# Interface mutations in a minibinder against a small secreted protein from Sordariomycetes

The target was a small secreted protein from Sordariomycetes: MIAPKVFALGSLVAGAIAGPVTAPSPVSEAEFNDIVKRAEGIHLVNCKDGATNIYSVVVYCANDSNCNFRPSSSNACYPTSGVMAWEGGGQSCGFSTGVYFSWNIQSDAQTKANYSKVGTGGNGFRDYTIYKDDQHHMYTDSDGHSCKSIYYAV

The starting minibinder had the sequence: VKKFFEEEEEELKKFEKEFKKEMKKARKKSGGNTREFFKKNPKARKEMQEMWRELSMMLEKLELKKQQ

Co-folded model of the target and the binder:
């Protein structure tokens, strides 16, 4: 059973949901939102041909603890036709679902220690803090290119 | 097994299509700034965020199976 009734989307945005949110959860709404924020993540990824970066991708991970595989097209956003200069002024990328991710990463971010705070981002639902990642391998694309995490947002 | 995935993929595409429609409505109502729409409508924000996470998780699961 793929689509429980909780996923009937036709009424949500057309009007404010009247009545209480009735999630059967022992945690408060604030605690649930905090748990959701800790589980998901966004990775700003460069993909390489040999030693040379050839393109970039914004990867959404609904479960960040298990996201080292090639993303679906709906969870991958290509901000430019080549390699993205992630640093500098505010930038954005739109997923095919209509959700955008925007980020602002400081120009000297690559001089910082791994896992330093280097920027902020948002997707319209929430704000993110952006950290310098350790450039670990996330996946190999269908053409054999190694794709590595340059920054992450949580 | 392949027949099962085709049925689930079709339902997931319908879910994604409906989600995309709702996001388009929010963008239209906010003049392109969905952040402002969701700030003014926090219940809708939470539910759309949860549905997006659910949709993304199901799409990831389906894509992973296709890569195997």

All structures and outcomes described here were predicted by computation, and none was measured in an assay.

## The third helix against target Phe125 and Asn75

The first mutant carried Q49L in the binder's third helix, where Gln49 rested against target Phe125. Once this mutation was introduced, the predicted interaction weakened sharply, and the starting design remained the baseline. The mutant could not be placed reliably on the target, so its contacts were unknown. Leucine lacks the amide of glutamine, and the position may need a polar tip.

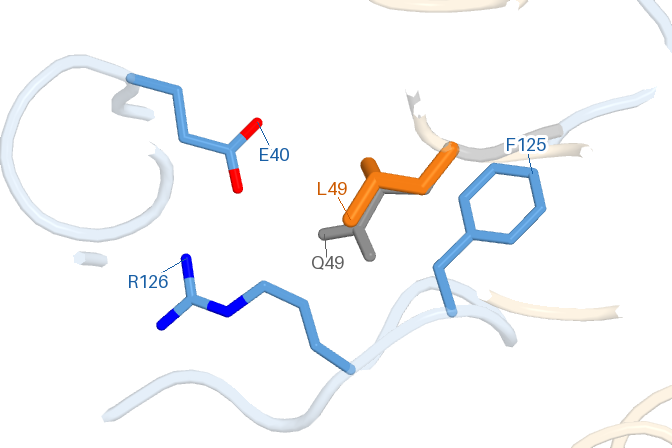
Q49L laid onto the earlier design's pose, with the old side chain in gray, the new one in orange, and target Glu40, Phe125 and Arg126 in blue. Dashes in these pictures mark polar contacts in a single prediction; a bond that most other predictions lack is treated as absent in the text.

M48I altered the adjacent binder residue, Met48, which touched target Leu12 and Phe125. For this binder, the mutation was predicted to hinder binding, and it was discarded. Ile48 kept Phe125 but lost Leu12, and the pose shifted, adding contacts near Phe125 while giving up others at target Tyr100, Phe69 and Arg70. A shorter, β-branched side chain probably could not match the reach of methionine.

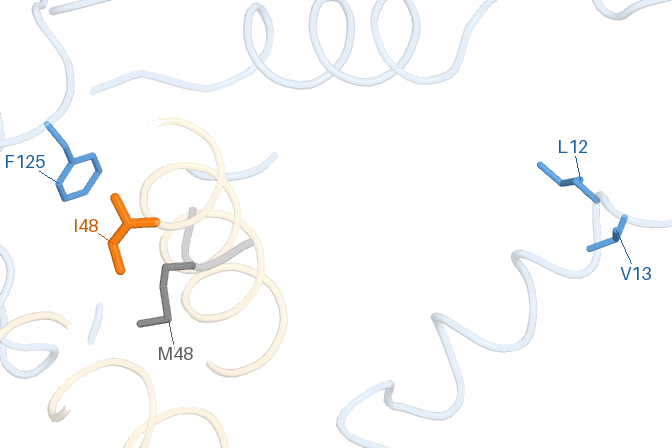
M48I beside target Leu12, Val13 and Phe125.

S56G removed the side chain of binder Ser56, a residue that lay against target Tyr60 and hydrogen-bonded to target Asn75 through both backbone and hydroxyl. The modelled complex was likely tighter than with the baseline, and this mutant became the new baseline. Gly56 kept only the backbone bond, but in the shifted pose binder Trp52 reached target Phe95 and Asn123, and binder Met57 reached target Asn63. Although glycine usually destabilizes helices, its small size may have let this one settle more favorably.

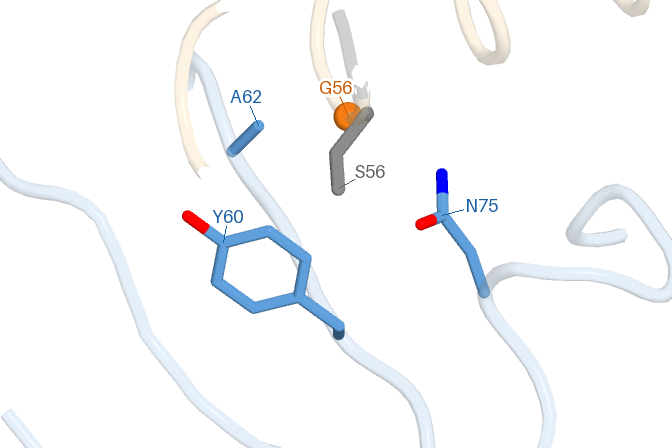
S56G with target Tyr60, Ala62 and Asn75.

On the S56G background, Q49E placed a negative charge where binder Gln49 met target Phe125. In the predictions, the mutation appeared neutral and was not retained. Glu49 stayed on Phe125 and, with a shift in pose, formed a salt bridge to target Arg126. The cost of stripping water from these charges may have offset their attraction. Tolerance of glutamate but not leucine suggested a preference for polarity.

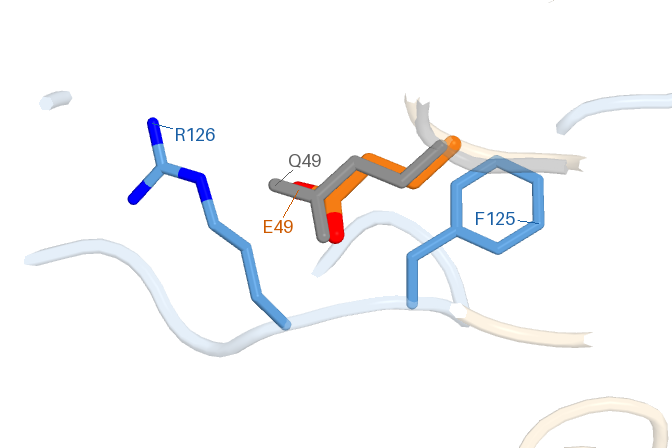
Q49E near target Phe125 and Arg126, with the old binder laid onto the new pose.

R45I replaced binder Arg45, which lay a helical turn earlier and also contacted target Phe125. With this mutation made, the binder was expected to bind far worse, and the baseline stood. No dependable pose emerged from which to read contacts. Plausibly, the short, branched isoleucine could not stand in for arginine's long chain and charged head beside the aromatic ring.

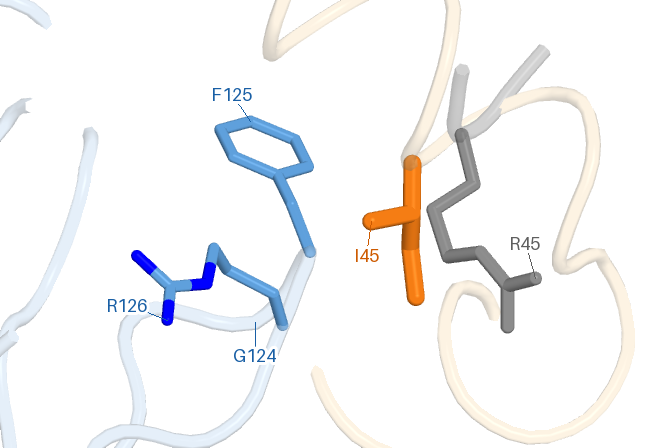
R45I laid onto the earlier design's pose, near target Gly124, Phe125 and Arg126.

R45K exchanged the same arginine on target Phe125 for another positively charged residue. This mutant's predicted binding underperformed the baseline, and it was set aside. Lys45 still touched Phe125, so the contacts did not explain the loss. Charge alone seemed insufficient, perhaps because the flat guanidinium group, absent from both lysine and isoleucine, suits an aromatic neighbor.

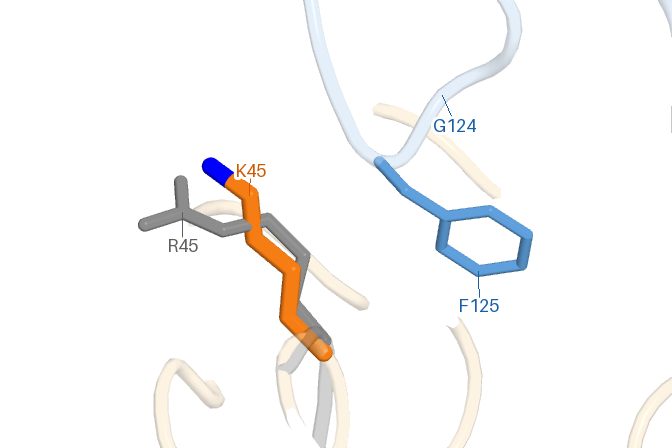
R45K beside target Gly124 and Phe125, with the old binder superposed on the new pose.

## The flanks at target Phe69 and Val99

L64K introduced a charge near the end of the binder's third helix, where Leu64 leaned on target Phe69. After the substitution, the computed interaction persisted essentially unaltered, and leucine was kept. Lys64 also lay against Phe69, its methylene groups presumably supplying enough nonpolar surface.

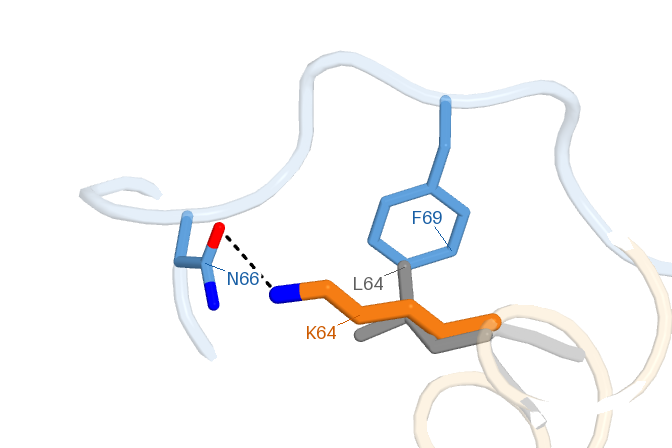
L64K with target Asn66 and Phe69, the old binder laid onto the new pose.

In the binder's first helix, M23L changed a methionine that touched target Val99 and Phe125. The mutation hindered modelled binding and was dropped. Leu23 preserved those contacts and added target Gly98, whose backbone also gained a hydrogen bond from binder Arg27. The contacts therefore did not account for the decline, although flexible methionine may have fitted this patch better than branched leucine.

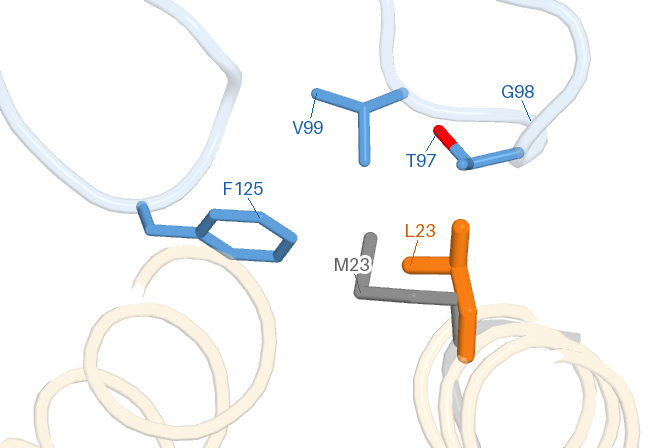
M23L among target Thr97, Gly98, Val99 and Phe125, with the old binder laid onto the new pose.

## The center around target Tyr60 and Ala62

W52H put a smaller, more polar ring in the middle of the binder's third helix, where Trp52 contacted target Tyr60, Phe95, Val99, Asn123 and Phe125. The resulting complex was predicted to be tighter than the baseline complex, so W52H was carried forward alongside S56G. His52 retained Tyr60, Val99 and Phe125. As the pose shifted, binder Arg53 hydrogen-bonded to the backbone of target Arg38, binder Arg35 met target Gly124, and binder Met57 left target Asn63. The compact ring may have preserved the essential packing while allowing its neighbors to engage.

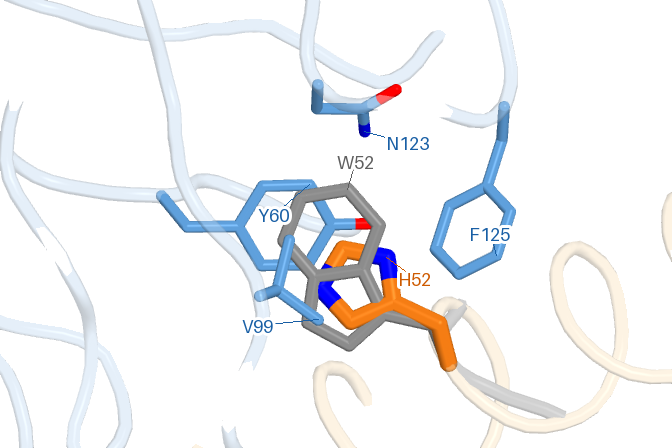
W52H among target Tyr60, Val99, Asn123 and Phe125, with the old binder superposed on the new pose.

E60D shortened binder Glu60, which lay against target Cys61, Ala62 and Phe69 and hydrogen-bonded to the backbone of target Ala62 and Asn63. By computation, the mutation appeared neutral, and it was not adopted. Asp60 kept Phe69 and bonded to target Asn75 instead. Binder Glu22 and Arg53 picked up target Leu9 and Val36, respectively, while binder Leu59 lost target Ser74 and Asn75. These gains and losses probably balanced.

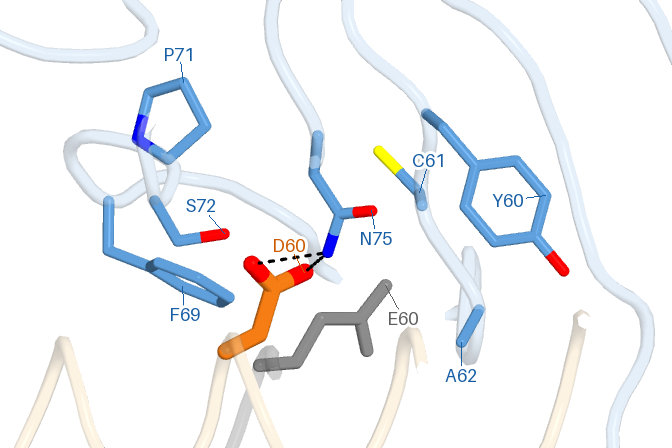
E60D with nearby target residues, including Cys61, Ala62, Phe69 and Asn75.

## The rim of target Phe125 and the target's N-terminal segment

Q49E was then made in the baseline containing His52, where binder Gln49 still rested on target Phe125. With this change, the binder was expected to bind about equally well, and glutamine stayed. Glu49 held Phe125 but now sat near the like charge of target Glu40, while a shift in pose returned binder Met57 to target Asn63. Polarity again seemed to matter more here than pairing with any particular charge.

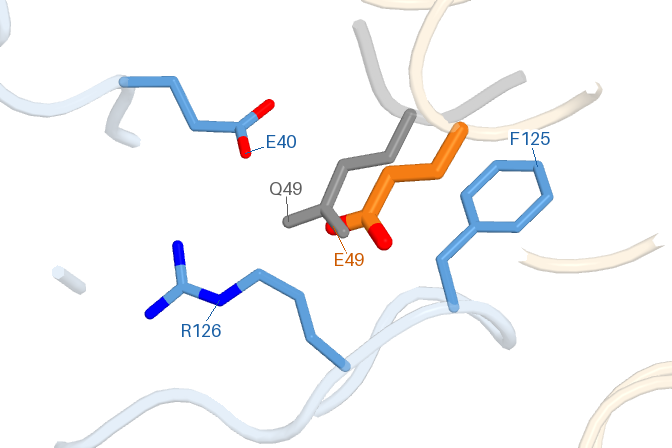
Q49E with target Glu40, Phe125 and Arg126.

R45I was also applied to this baseline, in which binder Arg45 continued to touch target Phe125. The mutant's predicted binding fell short of the baseline, so arginine was retained. Ile45 did contact Phe125, but the pose moved and binder Arg53 lost its bond to the backbone of target Arg38. The penalty was smaller than before, yet it again suggested that nonpolar contact could not replace the guanidinium group.

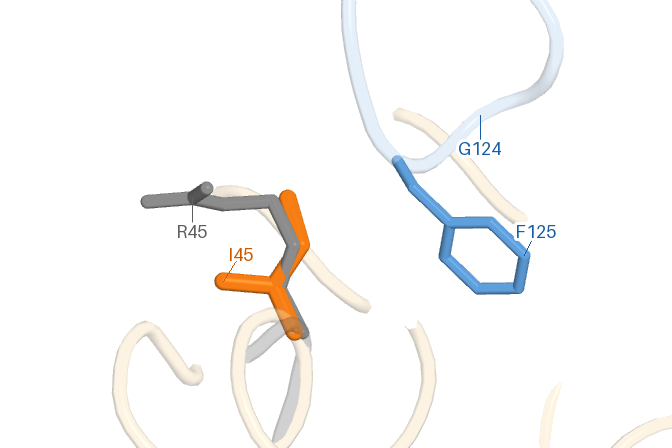
R45I beside target Gly124 and Phe125, with the old binder laid onto the new pose.

F15V trimmed Phe15 in the binder's first helix, which had touched target Phe7 and Leu9 in the starting design but had no consistent partner in the baseline. Once valine was introduced, the predicted interaction remained much the same, and the mutation was not kept. Val15 likewise made no lasting contact, which probably explained the indifference.

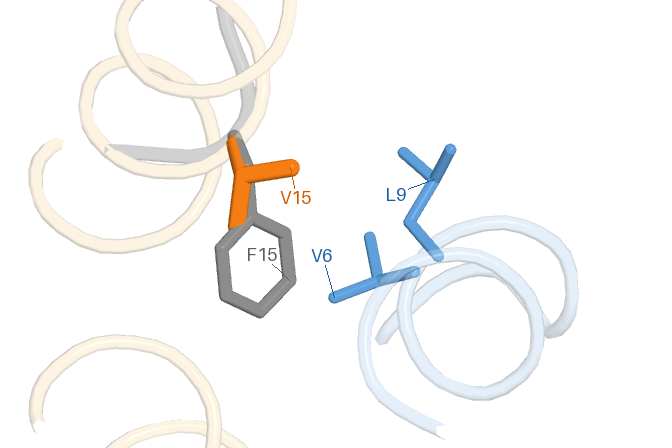
F15V with target Val6 and Leu9, the old binder superposed on the new pose.

## The target loop from Ala62 to Phe69

M57I introduced branching at binder Met57, a third-helix residue lying against target Ala62. For this binder, the mutation was computed to be binding-neutral, and the baseline was unchanged. Ile57 also touched Ala62, suggesting that this small contact placed little demand on shape.

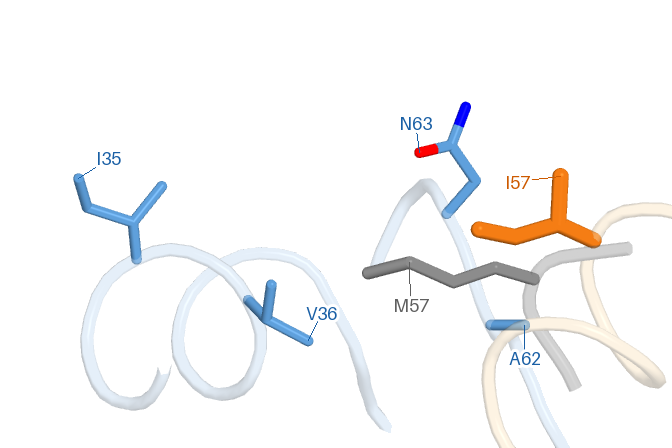
M57I near target Ile35, Val36, Ala62 and Asn63.

L64M gave the binder a longer, unbranched side chain where Leu64 met target Phe69. The modelled complex was likely no tighter or looser than with the baseline, and leucine remained. Met64 kept Phe69 and extended to target Asn66. Together with the lysine mutant, this implied that various side chains with an aliphatic stretch could cover the ring.

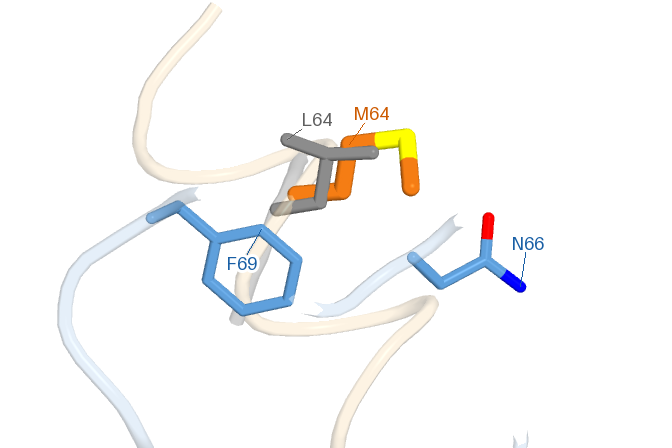
L64M beside target Asn66 and Phe69.

M57G deleted the side chain with which binder Met57 touched target Ala62. In the predictions, the mutation appeared neutral, and it was not carried forward. Gly57 only grazed target Ala62 and Asn63. Since methionine, isoleucine and glycine fared alike, this side chain probably contributed little.

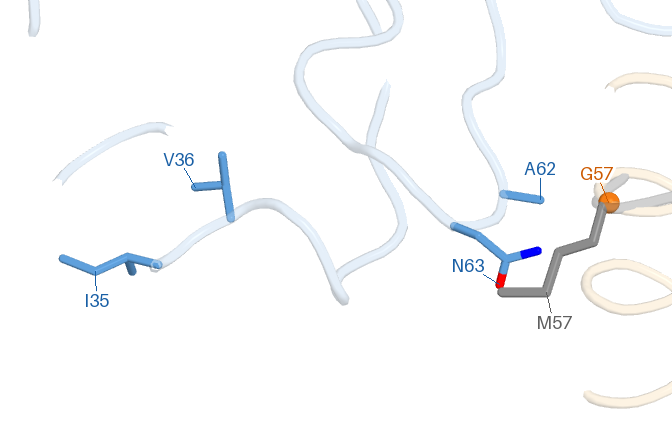
M57G near target Ile35, Val36, Ala62 and Asn63.

## The interface as a whole

The best design combined S56G and W52H and was predicted to bind far better than the starting design, with a confidently modelled interface. Its sequence was: VKKFFEEEEEELKKFEKEFKKEMKKARKKSGGNTREFFKKNPKARKEMQEMHRELGMMLEKLELKKQQ

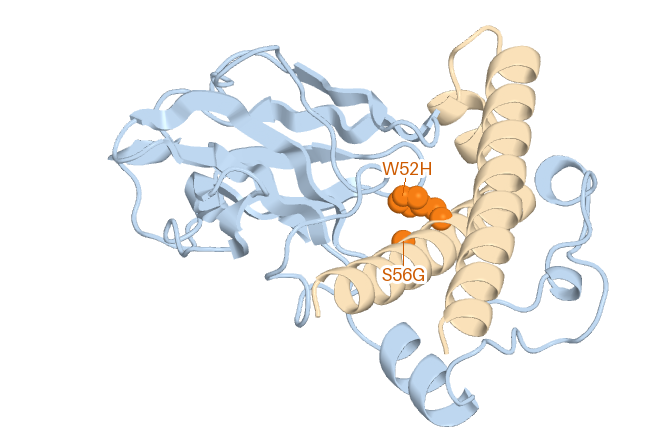
The whole final complex, with the target in pale blue, the binder in pale orange, and the side chains changed by S56G and W52H as orange spheres.

The predictions favored a binder whose third helix ran from target Phe125 across Tyr60 and Asn75 to Phe69, with the first helix covering target Thr97 and Val99. At the center they favored less bulk: histidine over tryptophan at binder position 52, and glycine over serine at 56, where the backbone bonded to target Asn75. Around target Phe125 they favored long side chains, namely binder Met23, Met48 and Arg45, together with a polar glutamine or glutamate at 49.

Either acidic residue served at binder position 60, and leucine, methionine or lysine at 64, while positions 15 and 57 tolerated the replacements tried. The changes to avoid, by prediction, were leucine at 23 or 49, isoleucine at 45 or 48, and lysine at 45. Added contacts alone were a poor guide, since both gains in predicted binding came from smaller residues accompanied by a shift in the binder's pose.